# Fitting a minibinder to a head-tail connector protein

How can a binder cover a helical surface where oily and aromatic side chains lie among hydroxyl groups and charges? Burying nonpolar atoms is favorable, but taking water from their polar neighbors has a cost. This is the problem posed by a site on the head-tail connector protein from Clostridium perfringens.

Target sequence: MKDLNIEFVKQYLKVDFPDDDLLIDTIIKGTKSYIISYTGLKKDEVDKIEELKFAALLLIEQMYSNRSALVETDKINFALTTILDMHARNNL

Starting binder, 94 residues: SSEELQRLIAALQFFQVAFASGLIRQLRAAKGGDSEAREELFERAREKMEEFDELIEKAKEKYPEEAEEEFKEVDERYEESRREIREAREELEQ

In silico complex, binder last:
């Protein structure tokens, strides 16, 4: 997920204006924190798994496009949680 | 406007919940683990708290007058996270 910078994400979201830059940056950073927390992986481990970059983009798009500012994590779709569960570190 | 501010606050709150429920949980679970892995987790927690603090400050600069009350809960949760990290470190160093 190292390549998930604001310029890349804005191209993905098709946003070519600066007005939402702080919001988008906050969403990117929150998404990275969520994925690291969910999987329990180290940052360099997360950066090596391309499927987690795709999961991050799904969550970012959902948060940016959803007008409900209180989107709960339990509303994240099945595809996102399936990818995260495949790579999550389990202690049991 | 107010909608834009509320979206930004929701994104900040999402970061706080994701950080607290995940990274702080990992810190507490590291008891009995490798000391190098524990130290890496504390460094990651410190870095995330700094990153979050910068985001809060930028948000307050963008909405200085309309948002003073709106950031109260964000600030309270930030301080709670700092306390939980300190407590987790103290437990591991006993």
């Amino acid at each position: 997920m190292k390549d998930l910078n604001i310029e890349f994400v804005k191209q993905y979201l098709k946003v070519d204006f600066p007005d939402d830059d702080l919001l988008i940056d906050t969403i990117i950073k929150g998404t990275k924190s969520y994925i690291i927390s969910y999987t329990g992986l180290k940052k360099d481990e997360v950066d090596k798994i391309e499927e987690l970059k795709f999961a991050a983009l799904l969550l970012i798009e959902q948060m940016y496009s959803n007008r409900s500012a209180l989107v709960e994590t339990d509303k994240i779709n099945f595809a996102l949680t399936t990818i995260l569960d495949m790579h999550a570190r389990n202690n049991l | 406007s107010s909608e834009e501010l509320q979206r930004l606050i929701a994104a900040l709150q999402f970061f706080q919940v994701a950080f607290a429920s995940g990274l702080i949980r990992q810190l507490r679970a590291a008891k009995g683990g490798d000391s190098e892995a524990r130290e890496e987790l504390f460094e990651r927690a410190r870095e995330k708290m700094e990153e979050f603090d910068e985001l809060i400050e930028k948000a307050k600069e963008k909405y200085p007058e309309e948002a003073e009350e709106e950031f109260k809960e964000v600030d309270e949760r930030y301080e709670e996270s700092r306390r939980e990290i300190r407590e987790a470190r103290e437990e591991l160093e006993q």

Every structure here is a computed model, and every outcome is a prediction rather than a measurement. Each variant is compared with its parent, the best design so far.

## E40Y

What happens when tyrosine replaces Glu40 in the binder's second helix? Predicted binding is unchanged. The glutamate only grazes target Lys42, and the ring finds no lasting partner. The starting design remains the parent.

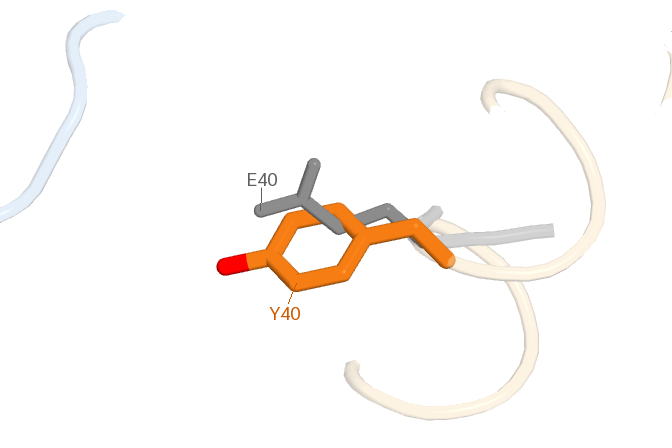
E40Y, with the old side chain gray and the new one orange; target residues, blue in the close-ups, are too distant to appear here. Throughout, dashed lines are the polar contacts of just the one model drawn; the text follows the consensus of the predictions, so the two can differ.

## R25S

Can Arg25, in the binder's first helix, shrink to serine? The substitution is predicted to be harmless, but is not kept. Neither side chain engages the target steadily, which may explain why the charge is dispensable.

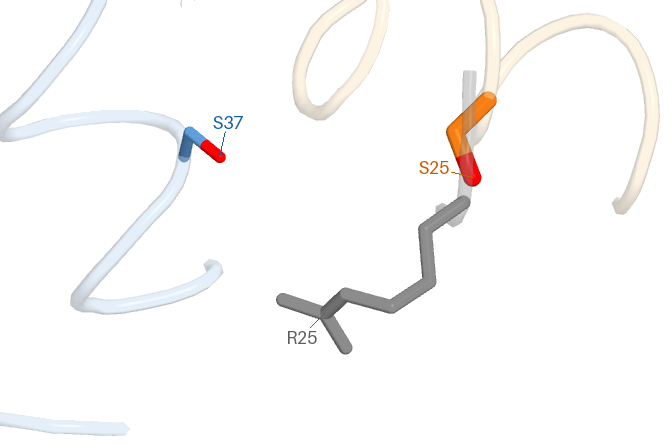
R25S beside target Ser37.

## L12M, Q26R and L55S

What follows from replacing two leucines and adding an arginine? Predicted binding stays level, and the parent stands. Binder Arg26 hydrogen-bonds to the backbone of target Tyr38 and Arg89, whereas glutamine rests against Gly40. However, binder Met12 and Ser55 only brush target Thr26 and Lys29, respectively, where the leucines fit closely. Gains and losses may cancel.

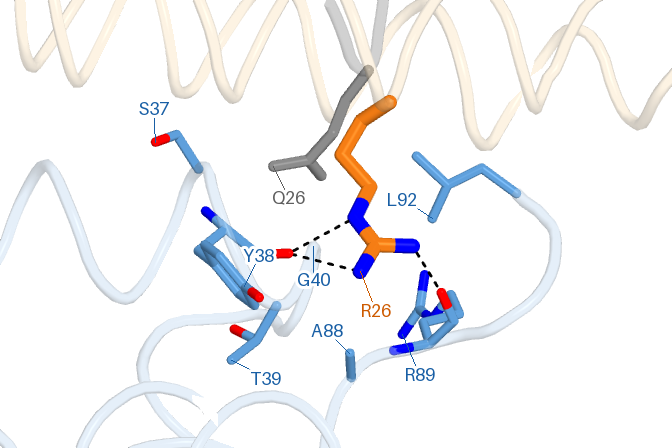
Q26R with target residues including Tyr38, Gly40 and Arg89.

## A10V

Does extra bulk at binder Ala10 matter? Valine is predicted to be tolerated, with no gain, and is not retained. It just reaches target Ala69, probably burying too little surface to count.

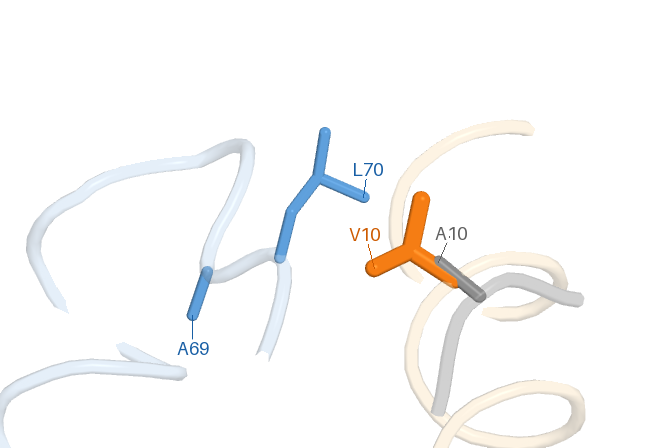
A10V near target Ala69 and Leu70.

## R7I, G22Y and K58M

How does the binder fare with isoleucine, tyrosine and methionine at these positions? It is far less likely to bind, by the model, and the set is dropped. In the parent, Arg7 lies against target Leu23 and hydrogen-bonds to the Tyr64 backbone, which an isoleucine side chain cannot do. Binder Gly22 skims target Ser37, and binder Lys58 meets target Leu22. The variant cannot be placed reliably, so the cause is unresolved.

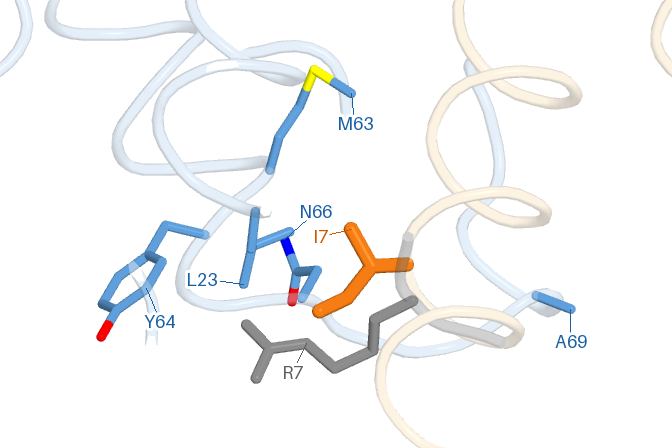
R7I with target residues including Leu23, Met63 and Tyr64.

## E3W, R7W and F15L

What do two tryptophans and a leucine do in the first helix? Together they are predicted to be severely damaging and are discarded. They replace binder Glu3, which pairs with target Arg67; binder Arg7, with its backbone hydrogen bond; and binder Phe15, which covers target Gly30 and Ser33. No dependable complex emerges to show which change matters most.

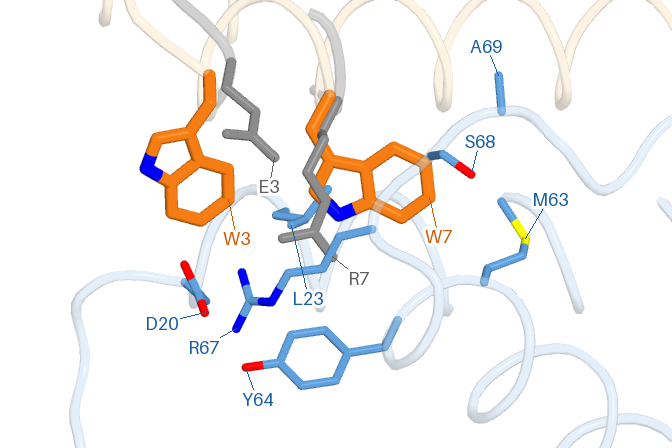
R7W and E3W with target residues including Leu23, Tyr64 and Arg67.

## M49F

Does a ring in place of binder Met49 make a difference? Predicted binding is unaffected, so methionine stays. Neither residue makes sustained contact with the target from this second-helix position.

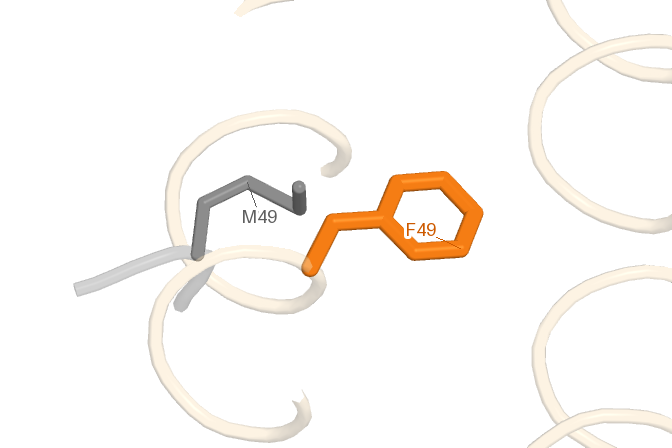
M49F, with no target residue near enough to draw.

## A11V

What if binder Ala11 grows to valine? The variant is about as likely to bind, by the model, and is set aside. Valine turns glancing contacts with target Leu23, Ile27 and Met63 into closer nonpolar packing. The contacts do not explain why this brings no benefit.

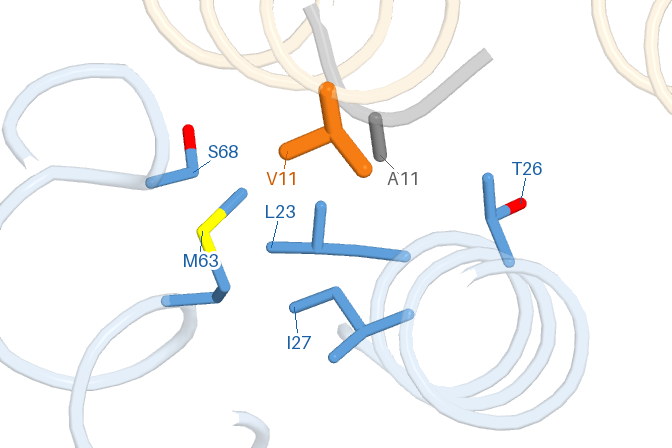
A11V among target residues including Leu23, Ile27 and Met63.

## E3L

Can leucine stand in for binder Glu3? The exchange is predicted to be harmless, though it is not adopted. The salt bridge to target Arg67 disappears. Near the end of a helix, such a pair may be worth little because water competes for both charges.

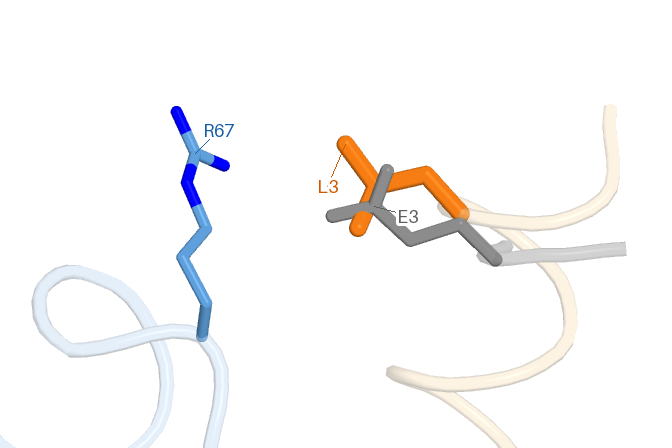
E3L beside target Arg67.

## L8F

How does phenylalanine compare with binder Leu8? Predicted binding is sharply reduced, so leucine stays. It nestles against target Leu22, Leu23 and Thr26, while the variant has no trustworthy placement. Since both residues are hydrophobic, the larger, rigid ring probably has an unsuitable shape.

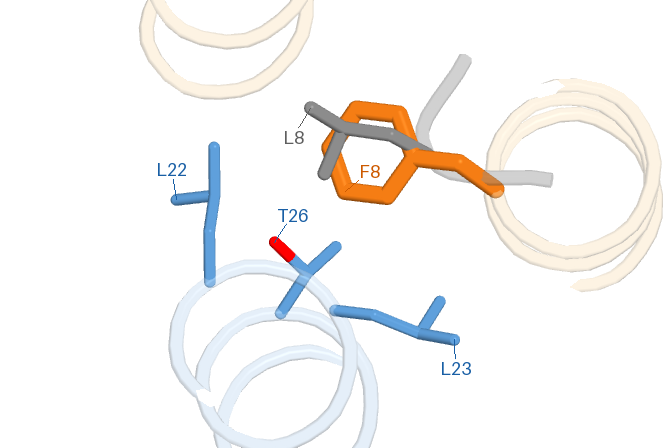
L8F with target Leu22, Leu23 and Thr26.

## G22F, E51D and D53E

What comes of adding a ring and exchanging two acidic residues? The combination is predicted to be harmful and is rejected. Binder Phe22 leans on target Ser37, but the shorter Asp51 loses glutamate's contact with target Lys29. Binder position 53 has no steady partner either way. The ring or the lost contact could be responsible.

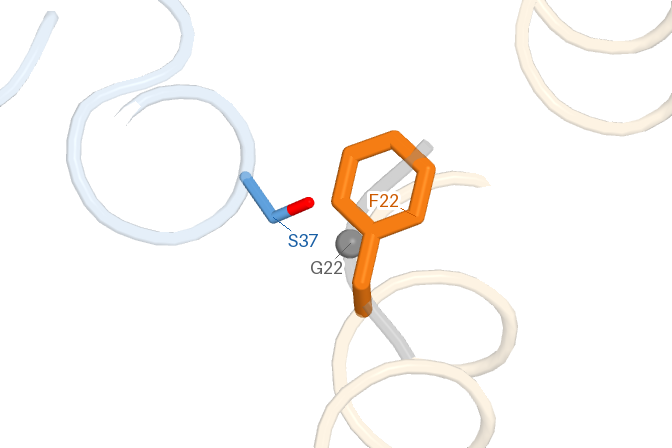
G22F beside target Ser37.

## G22L

What does leucine alone do at binder position 22? It is predicted to stabilize the complex, and this variant becomes the parent. Where glycine hardly reaches target Ser37, leucine fits against Tyr34, Ser37 and Tyr38, plausibly shielding the aromatic surfaces from water. Binder Phe19 also gains contact with target Tyr34, and binder Glu51 trades contact with target Lys29 for a hydrogen bond to Ser33.

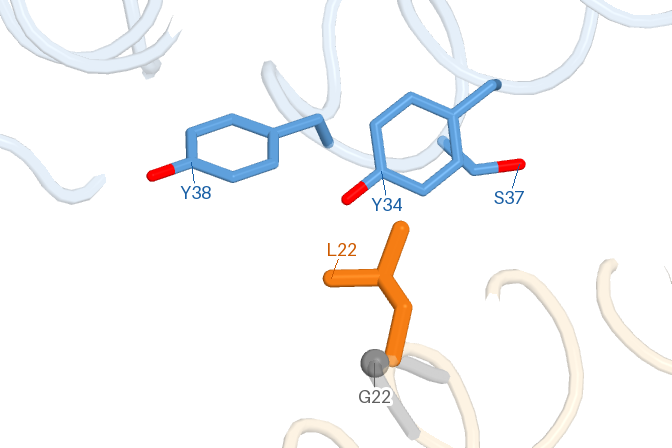
G22L with target Tyr34, Ser37 and Tyr38.

## A18E and L22M

How do glutamate and methionine perform one helical turn apart? Predicted binding is reduced, and the parent is retained. Both keep their predecessors' target partners, but binder Phe19 loses target Ser33 and Tyr34. An acid against Tyr34 or methionine's flexibility could be costly; the pair cannot be separated.

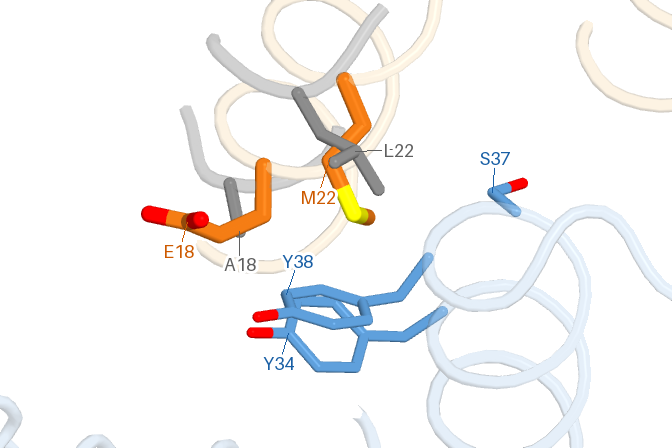
L22M and A18E with target Tyr34, Ser37 and Tyr38.

## F19I and R44Q

What happens when binder Phe19 and Arg44 both become smaller? The pair is predicted to be advantageous and is carried forward. Ile19 keeps target Ser33 and Tyr34 while releasing Ser37, and binder Gln44 gives up only faint contacts. Binder Phe15 now reaches target Tyr34, so the helix may seat better, although neither substitution can take sole credit.

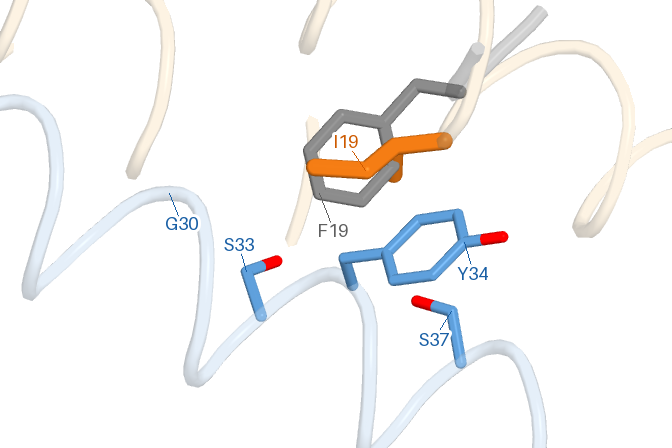
F19I with target Gly30, Ser33, Tyr34 and Ser37.

## L8Q, L12D and L22K

Can three first-helix leucines become polar? The change is predicted to destabilize the complex greatly and is abandoned. In the parent, these leucines cover target Leu22, Leu23 and Thr26 at one end and Tyr34, Ser37 and Tyr38 at the other. The variant finds no convincing arrangement, possibly because burying polar replacements costs too much hydration.

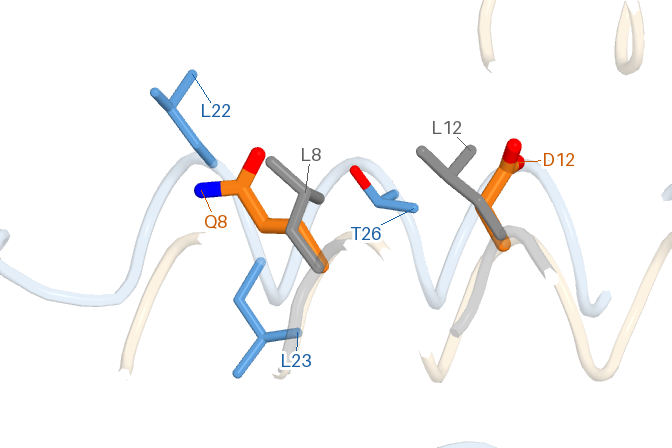
L8Q and L12D with target Leu22, Leu23 and Thr26.

## V17P, K48A and L55S

What results from a first-helix proline and two shorter second-helix side chains? Predicted binding is improved, making this the new parent. Binder Ala48 loses target Ile36, binder Ser55 loosens contact with target Lys29, and position 17 stays out of the interface.

Elsewhere, binder Phe15 gains target Leu59, binder Ile19 gains target Gly30, and binder Glu4 hydrogen-bonds to the target's Leu23 backbone. Proline often bends a helix and might adjust its fit, but its effect is not isolated.

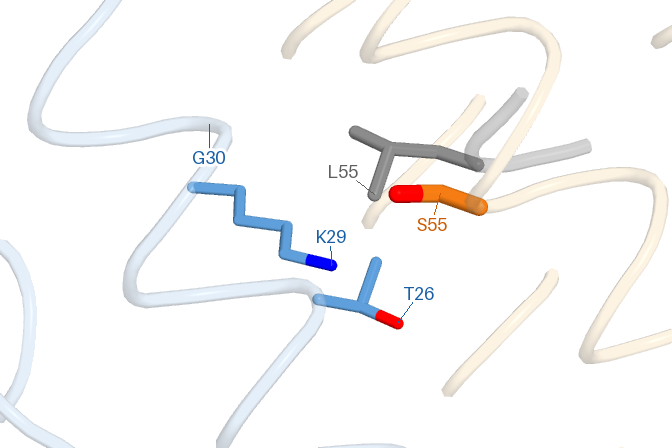
L55S with target Thr26, Lys29 and Gly30.

## F15K and S55D

How are charges received at binder positions 15 and 55? They are predicted to be very harmful and are not kept. The parent's Phe15 spans target Ile27, Gly30, Thr31, Tyr34, Leu59 and Met63, a largely nonpolar bed that probably suits lysine poorly. With the variant's placement uncertain, a contribution from binder Asp55 remains possible.

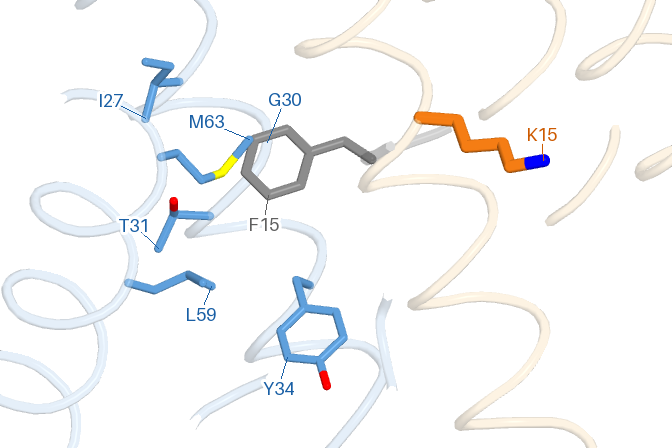
F15K among target residues including Ile27, Tyr34, Leu59 and Met63.

## A18K and E51D

What about lysine at binder position 18 and aspartate at 51? The pair is predicted to be tolerated, without displacing the parent. Like alanine, Lys18 contacts target Tyr34, perhaps through its hydrocarbon stem. Binder Asp51 gives up only marginal contacts, while binder Glu54 gains a salt bridge to target Lys29.

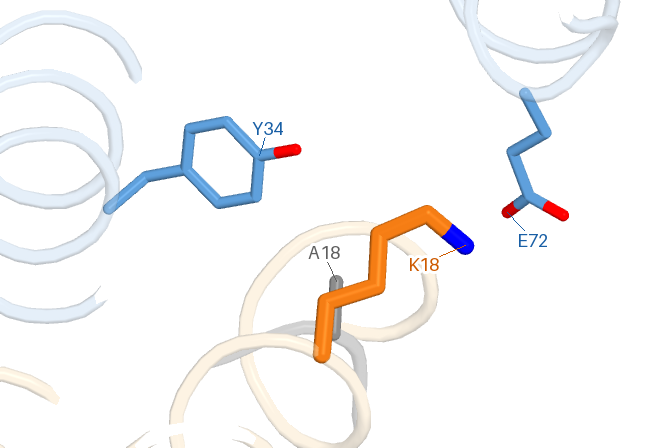
A18K with target Tyr34 and Glu72.

## L12M, L23Q and E51Q

Do a methionine and two glutamines shift the balance? Predicted binding is essentially unchanged, and the parent stays. Binder Met12 keeps contact with target Thr26, while the glutamines at 23 and 51 hydrogen-bond to target Ser37 and Ser33, respectively. These bonds may merely replace bonds to water.

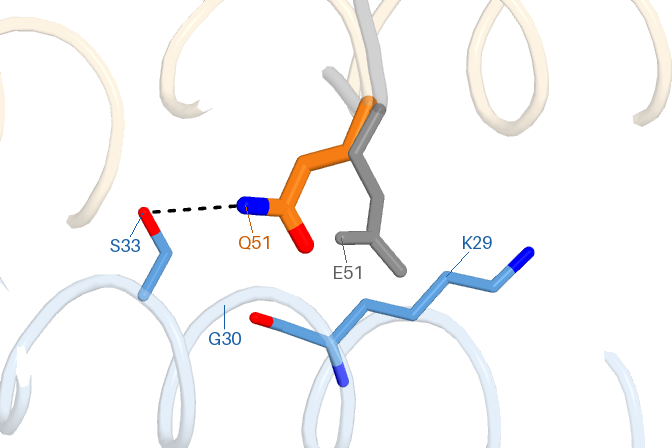
E51Q with target Lys29, Gly30 and Ser33.

## What this target wants from a binder

The best design carries V17P, F19I, G22L, R44Q, K48A and L55S. By the model, it is far more likely to bind than the starting design, and its interface is confidently predicted.

Final sequence: SSEELQRLIAALQFFQPAIASLLIRQLRAAKGGDSEAREELFEQAREAMEEFDESIEKAKEKYPEEAEEEFKEVDERYEESRREIREAREELEQ

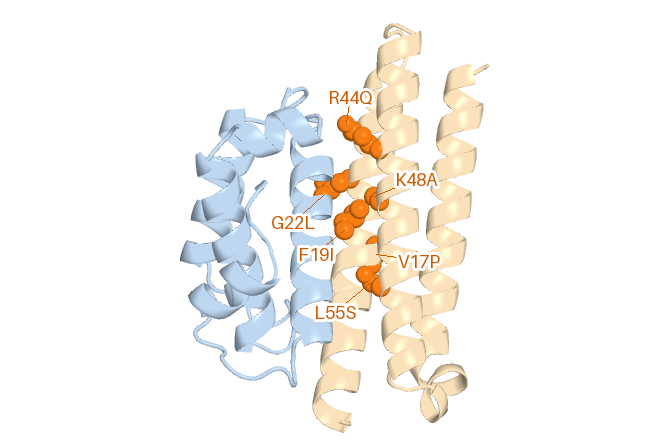
The final complex, with the target pale blue, the binder pale orange and the substituted side chains as orange spheres.

The predictions favor a well-fitted nonpolar stripe along the binder's first helix. Binder Leu8 and Leu12 cover the area around target Thr26, and the Phe15 ring lies over target Gly30, reaching Leu59 and Met63. Aliphatic side chains at binder positions 19 and 22 meet target Tyr34, with leucine at 22 the only predicted gain traced to a single substitution. At the ends of the stripe, binder Arg7 and Gln26 supply hydrogen bonds to the target backbone.

The predictions argue against phenylalanine at binder position 8. Less directly, since the evidence comes from combined substitutions, they discourage rings at 22, polar or charged residues at 8, 12, 15 and 22, and hydrophobic replacements for Arg7. Variants that add hydrogen bonds or salt bridges only at the margins show little predicted benefit, so the fit of the central stripe appears to matter most.